The starting design is an antibody Fv set against the multiple antibiotic resistance protein MarR from Stappiaceae.

Target: MTGNLKDRHFPDVMECWARLQRSSGAVLSRVEVRLKAEGFPPLGWYDVLLELRRADGVGLRPVDIEKRMLLAQYNVSRLIERLVGASYVDKRRAPDDGRGVMIFLRPEGEALLERMWPVYREAVETEFAAHLDDEEAETLWKLLGKLLP

Starting design: VH: DVQLQESGPSLVKPSQTLSLTCSVTGDSVGEKQWSWIRKFPGNRLEYMGYVAPFGLILYNPSLKSRISITRDTSKNQYYLDLNSVTTEDTATYYCANGNLEYWGQGTLVTVSA VL: DIVLTQSPATLSVTPGNSVSLSCRASQSISTYLHWYQQKSHESPRLLIKFADELESGIPSRFSGSGSGTDFTLSINSVETEDFGMYFCQQSKTKLYTFGGGTKLEIK

Here is the predicted structure of the unmutated complex.
């Protein structure tokens, strides 16, 4: 787009890139603050437990949990150890690998998911969705979709 | 090396509150699930309940109005309070971790007049 | 509550012989069944977890089997230190429950 001075002052692609990173980080941080204020663990806990529930009792290897997680920045092995210690998941031997493990959701983990969901949903509504109308949200969804395989 | 040790009175009068402490070394009371179990005369074991991180607590329904399990993370201890005891609460009381792999030595509590 | 029924209540055995102890659940618990030994004046000691996983440091003469509602603890060539009480415990539900125990005693 050329032809007027207002278009020439629009931020370049590097500034758009930076804004994407900063807004994602800032919104995530505010959501995590709301969860912590209600006495809940970080979203990485929710992320692991949700993927185990989606596996519907079959169990997942740690590598499969990592591939499924929304939040890629967690150390999955350390996170699983904390979940086992709190008895939200069980760690069992993998059937075809003597040194491998399978992770299973416990009823306590299911209960934690159920308790966290209303707070998490409200946090996302407040910190993300409330800043956008329906048309803006649809546009954002389409634009971000172009960046995904 | 996780170690658990129960402490508290060995004799409690009926209608009083039984209060026990579990001292934990080698692990974190605040970050994991911790349990109370009792063994009655005649070798019957009963799981009493647990405390876990992020506000998760379980009490055996047979005890729900009488039992409280709390913790003090600064002392790395957790506690059992059992109200309104009767002679039927006479048992050996154990603390243990969440998956019952590590147990305290147990403490016999007798409820008698 | 899930009821665990252990049989027999008492089992007399001569050292060197092999024995099997039974635990039956009132409903399916998959493989969420664990076995403990308790000797006089001691705390329970975990032997087998998840029906068949031998706990570290437990002698290989102990083994477990079963799934669903029927479970077995086997002791191959019983030794004198094996006498005592044996309990099963389920972890399928939040409220753990224990079996009534089997006393293993010298014949």
């Amino acid at each position: 787009m050329t032809g007027n001075l207002k278009d020439r002052h629009f931020p370049d692609v590097m500034e758009c890139w930076a804004r994407l990173q900063r807004s994602s980080g800032a919104v995530l941080s505010r959501v995590e603050v709301r969860l912590k204020a209600e006495g809940f663990p970080p979203l990485g806990w929710y992320d692991v437990l949700l993927e185990l529930r989606r596996a519907d009792g079959v169990g997942l290897r740690p590598v499969d949990i990592e591939k499924r997680m929304l939040l890629a920045q967690y150390n999955v092995s350390r996170l699983i150890e904390r979940l086992v210690g709190a008895s939200y998941v069980d760690k069992r031997r993998a059937p075809d690998d003597g040194r491998g493990v399978m992770i299973f959701l416990r009823p306590e983990g299911e209960a934690l998911l159920e308790r966290m969901w209303p707070v998490y949903r409200e946090a996302v509504e407040t910190e993300f969705a409330a800043h956008l109308d329906d048309e803006e949200a649809e546009t954002l969804w389409k634009l971000l979709g172009k960046l995904l395989p | 090396d996780v170690q658990l040790q129960e402490s508290g009175p060995s004799l409690v009068k009926p209608s009083q509150t039984l209060s026990l402490t579990c001292s934990v070394t080698g692990d974190s009371v605040g970050e994991k699930q911790w349990s109370w179990i009792r063994k009655f005369p005649g070798n019957r074991l009963e799981y009493m309940g647990y405390v876990a991180p992020f506000g998760l607590i379980l009490y055996n329904p047979s005890l729900k109005s009488r039992i409280s399990i709390t913790r003090d993370t600064s002392k790395n201890q957790y506690y059992l309070d059992l109200n309104s005891v009767t002679t039927e609460d006479t048992a050996t009381y154990y603390c243990a971790n969440g998956n019952l792999e590590y147990w305290g030595q147990g403490t016999l509590v007798t409820v008698s007049a | 509550d899930i009821v665990l029924t252990q049989s027999p209540a008492t089992l007399s055995v001569t050292p060197g012989n092999s024995v099997s102890l039974s635990c039956r659940a009132s409903q399916s618990i998959s493989t969420y069944l664990h076995w403990y030994q308790q000797k006089s004046h001691e705390s329970p000691r975990l032997l087998i977890k998840f029906a068949d996983e031998l706990e570290s440091g437990i002698p290989s003469r102990f083994s477990g089997s079963g799934s669903g509602t029927d479970f077995t603890l086997s002791i191959n060539s019983v030794e004198t230190e094996d006498f005592g009480m044996y309990f099963c415990q389920q972890s399928k539900t939040k409220l753990y429950t224990f079996g009534g125990g089997t006393k293993l005693e010298i014949k």

Numbering is sequential along each chain, and binder residues are marked VH or VL. The VH loops lie against target residues G85 to Y88, E108 and R115, and reach a patch formed by F40, P41 and W45. The VL loops meet the strand from D90 to R93, along with R106 to E108.

All structures and binding effects here come from computation, not experiment. Each variant is compared with the baseline, the best design up to that point.

## Variant 1: VL position 50

The replacement is F to L at position 50 of VL, where the ring rests against target D90 and R92. It is computed to be strongly unfavorable and is dropped. No reliable binding pose emerges, so the new contacts are unknown. Leucine may be a poor substitute for a flat ring beside arginine.

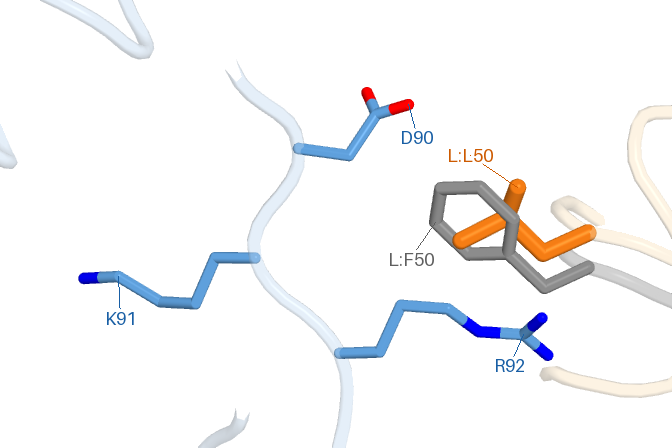
F to L at VL position 50 near target D90, K91 and R92, with the old side chain gray, the new one orange and target residues blue. Only one of the repeated predictions is pictured each time, with dashes for its possible hydrogen bonds; the text goes by what most predictions agree on, which may be fewer bonds.

## Variant 2: VH position 33

VH Q33 touches target A86 and S87 and forms a backbone hydrogen bond with G85. Q to V at position 33 is computed to be unfavorable, so glutamine stays. Valine contacts S87 and E108 but loses the G85 bond, and neighboring contacts rearrange. Its branching close to the backbone may shift the loop.

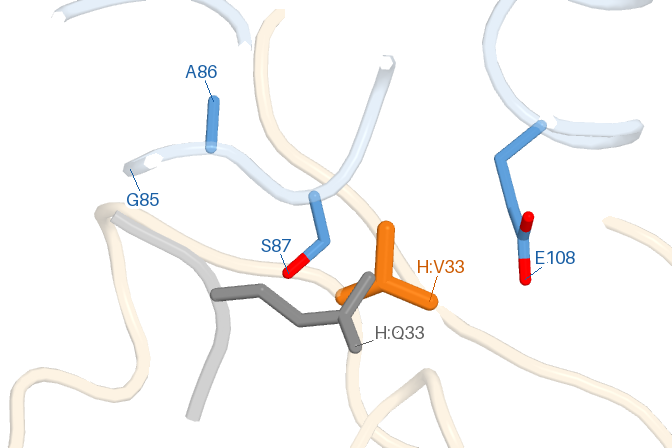
Q to V at VH position 33, with target G85, A86, S87 and E108.

## Variant 3: VL position 94

Next is K to I at position 94 of VL, where lysine lies against target P107 and E108. The computed effect is favorable, and this variant becomes the baseline. Isoleucine touches the same residues, while VH Y50 loses its hydrogen bond to E108. A compact nonpolar side chain may settle here more easily than a flexible, charged one.

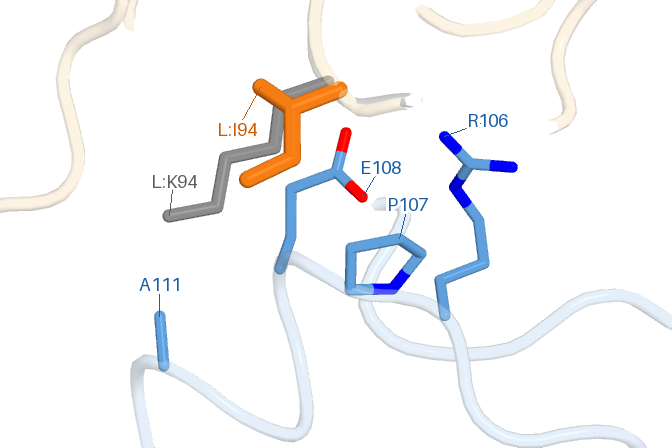
K to I at VL position 94, with target R106, P107, E108 and A111.

## Variant 4: VH position 32

VH K32 contacts target G85. With K to R at position 32, predicted binding is essentially unchanged, and the baseline stands. Arginine also touches G85, although VH F54 loses its backbone bond to R115. Either long, basic side chain appears to serve.

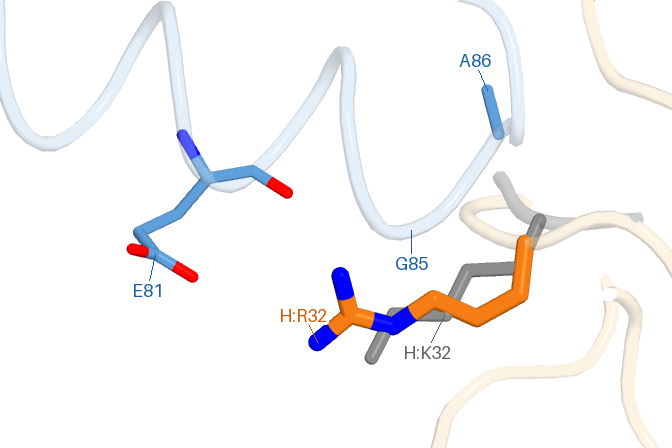
K to R at VH position 32, with target E81, G85 and A86.

## Variant 5: VL position 53

In the baseline, VL E53 lies along target R93 and hydrogen-bonds to its backbone. E to Q at position 53 is computed to be unfavorable and is set aside. Glutamine only grazes R92 and R93. Since it is close to glutamate in shape, the missing negative charge is the likely cause.

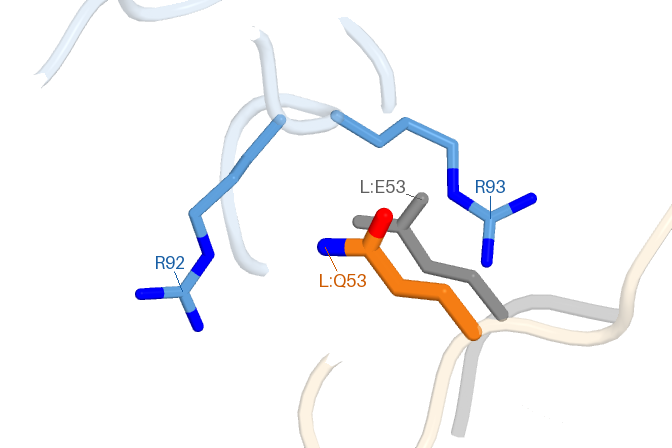
E to Q at VL position 53, with target R92 and R93.

## Variant 6: VL position 91

This variant has S to D at position 91 of VL, whose backbone hydrogen-bonds to target R106. The replacement is computed to be neutral and is not kept. Aspartate retains the bond and adds a salt bridge with R106, while VL Y96 gains a hydrogen bond to E108. The cost of stripping water from the charges may cancel these gains.

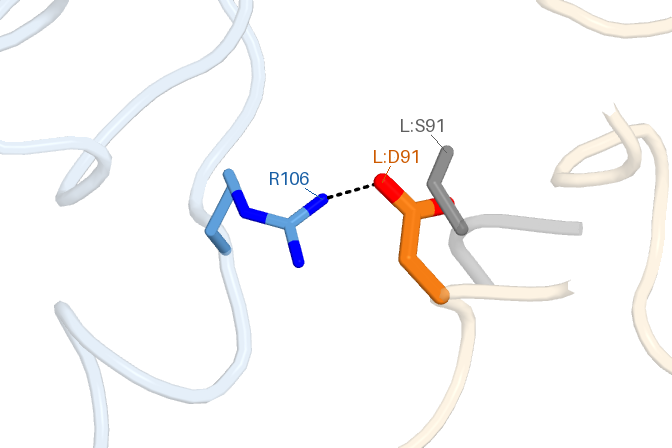
S to D at VL position 91, with target R106.

## Variant 7: VL position 50

F to G at position 50 of VL removes the ring that lies against target D90 and R92. The computed result is strongly unfavorable, and phenylalanine remains. Glycine makes no lasting contact, and VL E53 loses its hold on R93. VL Y32 now touches R92, evidently without compensating. Together with the leucine variant, this suggests that the aromatic ring supports this side of the interface.

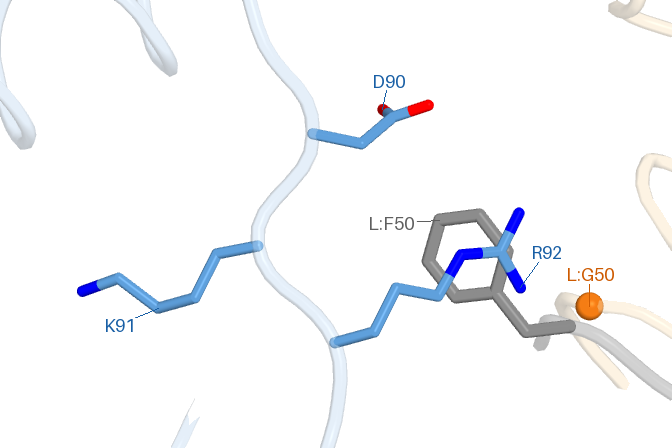
F to G at VL position 50, with target D90, K91 and R92.

## Variant 8: VL position 91

VL S91, with its backbone bond to target R106, now undergoes S to W at position 91. This is computed to be unfavorable, so serine stays. Tryptophan contacts D90 and R106, and VL Y96 bonds to E108, but the backbone bond and the contacts of VL E53 with R93 disappear. A site that accepts serine or aspartate probably cannot hold so large a ring without displacement.

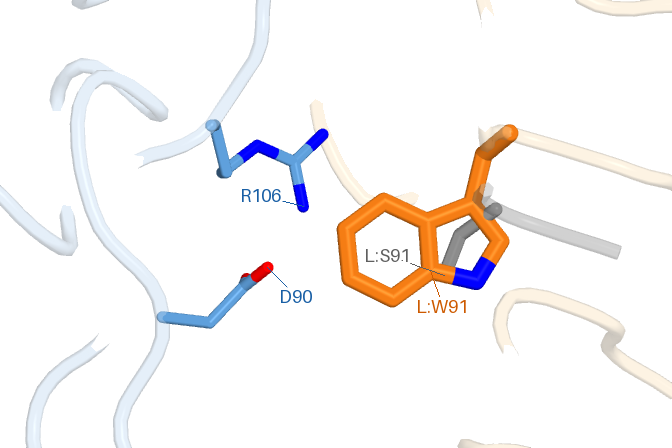
S to W at VL position 91, with target D90 and R106.

## Variant 9: VH position 53

VH P53 touches target A86, and its backbone bonds to Y88. P to L at position 53 is computed to be highly unfavorable and is discarded. Leucine keeps both interactions, so the contacts do not explain the loss. Proline may help by restricting the shape of the loop.

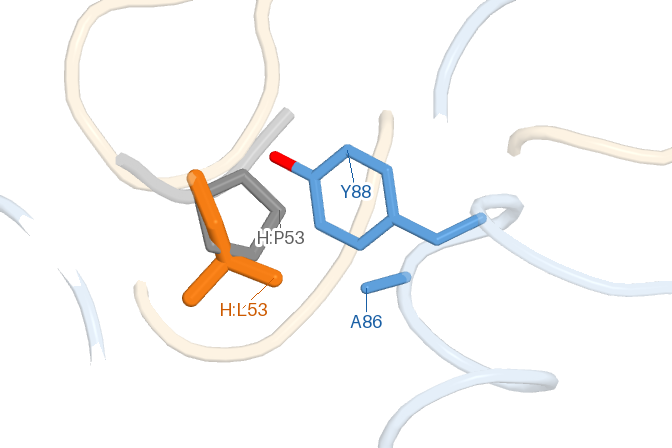
P to L at VH position 53, with target A86 and Y88.

## Variant 10: VL position 96

The replacement is Y to Q at position 96 of VL, where tyrosine only brushes target R106. Computed binding hardly moves, and the baseline is retained. Glutamine sits lightly against R106 and E108, and VL S91 loses its backbone bond to R106. Position 96 seems to contribute little in this baseline.

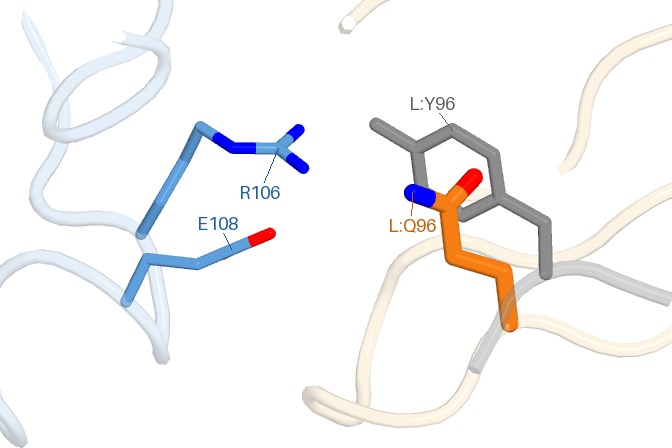
Y to Q at VL position 96, with target R106 and E108.

## Variant 11: VL position 53

E to D at position 53 of VL shortens the side chain that contacts target R93 and bonds to its backbone. The effect is computed to be neutral, so glutamate stays. Aspartate forms a salt bridge with R93 instead. Since either acid serves and glutamine does less well, charge probably matters more than length.

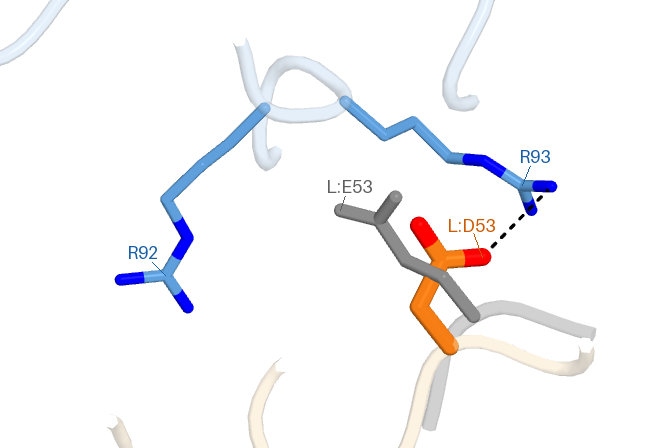
E to D at VL position 53, with target R92 and R93.

## Variant 12: VH position 54

VH F54 nestles against target F40, P41 and W45, and its backbone bonds to R115. F to I at position 54 is computed to be strongly unfavorable and is dropped. Isoleucine keeps F40 and the R115 bond and reaches L112, but loses P41 and W45. VH P53 also loses its bond to Y88. The smaller side chain probably covers the patch incompletely.

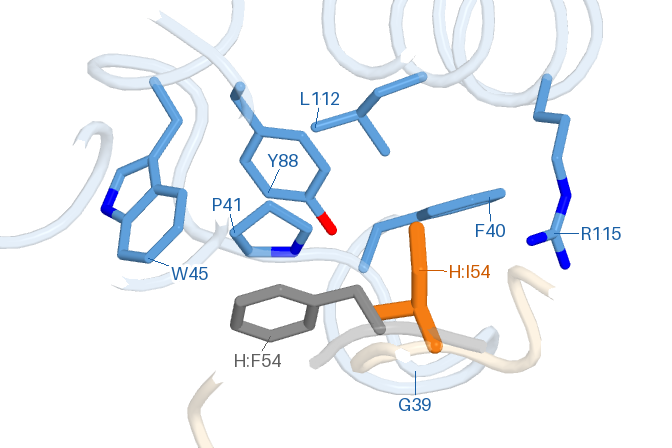
F to I at VH position 54, with target F40, P41, W45, L112 and R115.

## Variant 13: VH position 54

The same ring, lying against target F40, P41 and W45, is exchanged by F to L at position 54 of VH. The computed effect is very unfavorable, and the baseline holds. Leucine touches only P41, and the backbone bonds to R115 and Y88 are gone. Hydrophobicity alone appears insufficient here.

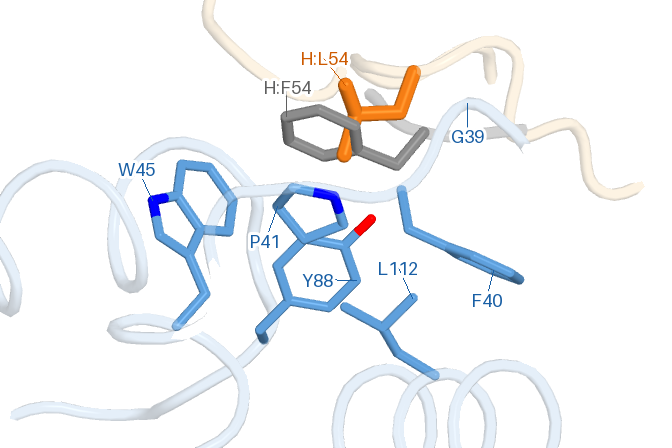
F to L at VH position 54, with target F40, P41 and W45.

## Variant 14: VH position 50

VH Y50 touches target E108 but has not hydrogen-bonded to it since VL I94 was introduced. Y to F at position 50 is computed to be favorable and joins VL I94 in the baseline. The ring still contacts E108, which now forms a hydrogen bond with VH Q33, while VL I94 loses contact with P107. Removing an unused hydroxyl may let E108 reach a better partner.

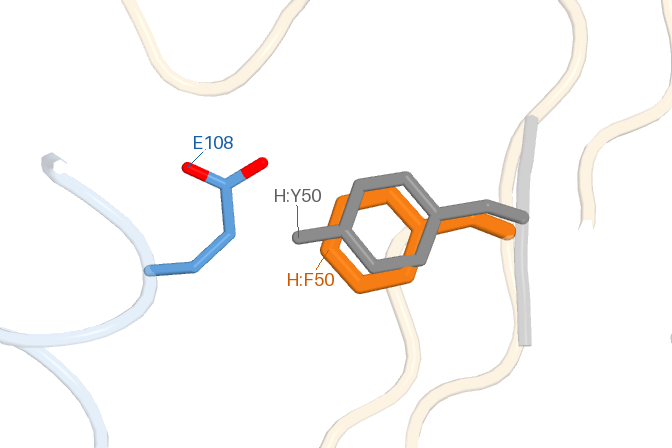
Y to F at VH position 50, with target E108.

## Variant 15: VL position 52

In the baseline, VL D52 forms a salt bridge with target R93. D to E at position 52 makes no appreciable computed difference and is not carried forward. Glutamate preserves the bridge, presumably because the flexible arginine accommodates either length.

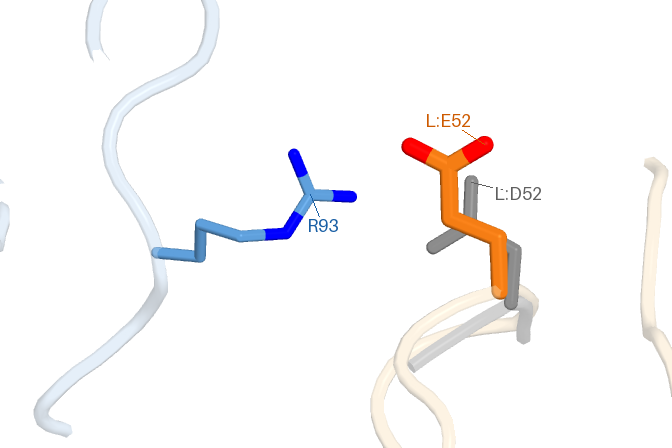
D to E at VL position 52, with target R93.

## Variant 16: VH position 56

Here the replacement is L to E at position 56 of VH, where leucine contacts target Y88, E108 and A111. It is computed to be about neutral, and leucine remains. Glutamate keeps Y88 and forms a salt bridge with R115. VH F54 gains contact with Y88, while VH P53 loses its bond to that residue. The new charge pair may roughly offset the lost interactions.

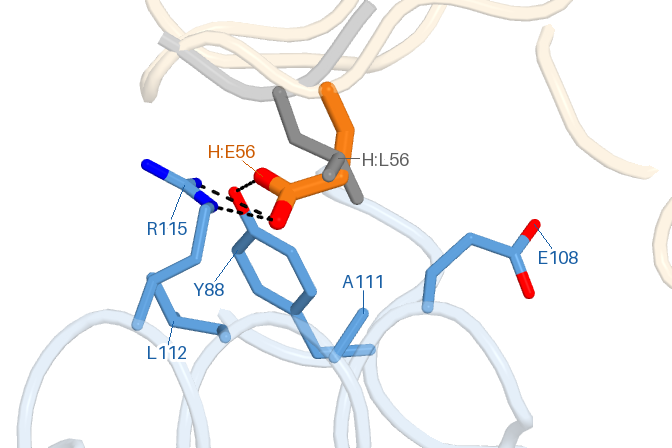
L to E at VH position 56, with target Y88, E108, A111 and R115.

## Variant 17: VH position 54

F to E at position 54 of VH puts an acid in place of the ring against target F40, P41 and W45. It is computed to be strongly unfavorable and is not adopted. Glutamate touches P41, hydrogen-bonds to Y88 and keeps the backbone bond to R115, but loses F40 and W45. VH L56 also leaves Y88. As with isoleucine and leucine, the likely cause is the missing aromatic surface.

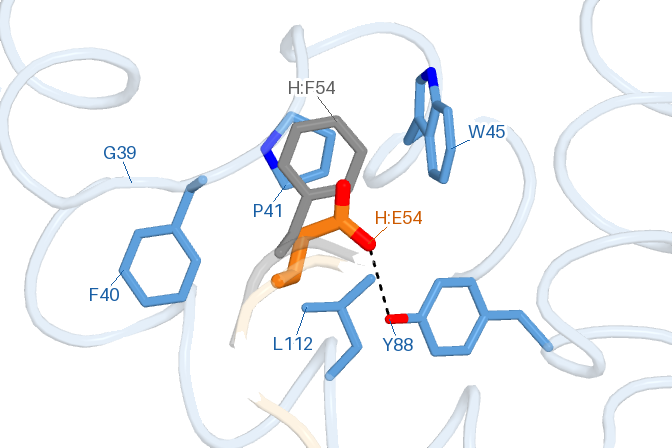
F to E at VH position 54, with target F40, P41, W45 and Y88.

## The final design

The best design combines K to I at position 94 of VL with Y to F at position 50 of VH. Its predicted binding is far better than that of the starting design, and its interface is modelled with confidence.

Final design: VH: DVQLQESGPSLVKPSQTLSLTCSVTGDSVGEKQWSWIRKFPGNRLEYMGFVAPFGLILYNPSLKSRISITRDTSKNQYYLDLNSVTTEDTATYYCANGNLEYWGQGTLVTVSA VL: DIVLTQSPATLSVTPGNSVSLSCRASQSISTYLHWYQQKSHESPRLLIKFADELESGIPSRFSGSGSGTDFTLSINSVETEDFGMYFCQQSKTILYTFGGGTKLEIK

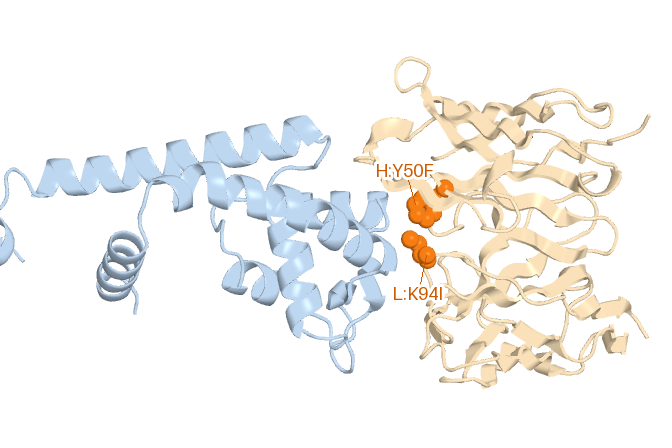
The final complex, with the target pale blue, the binder pale orange and the side chains that differ from the start as orange spheres.

## What the target asks of a binder

The predictions favor phenylalanine at VH 54, against target F40, P41 and W45, and at VL 50, against D90 and R92. Every nonaromatic replacement tried at these positions carries a large computed penalty, as does leucine in place of VH P53.

Near target E108, the predictions favor nonpolar side chains at VL 94 and VH 50, with VH Q33 supplying a hydrogen bond. Beside R93 they favor acids, of either length, at VL 52 and 53. VH 32, VH 56 and VL 96 tolerate the replacements tried, and added salt bridges to R106 or R115 bring no predicted gain. Beyond keeping the two anchoring rings and the proline, the predictions argue against valine at VH 33, a bulky ring at VL 91 and loss of the charge at VL 53.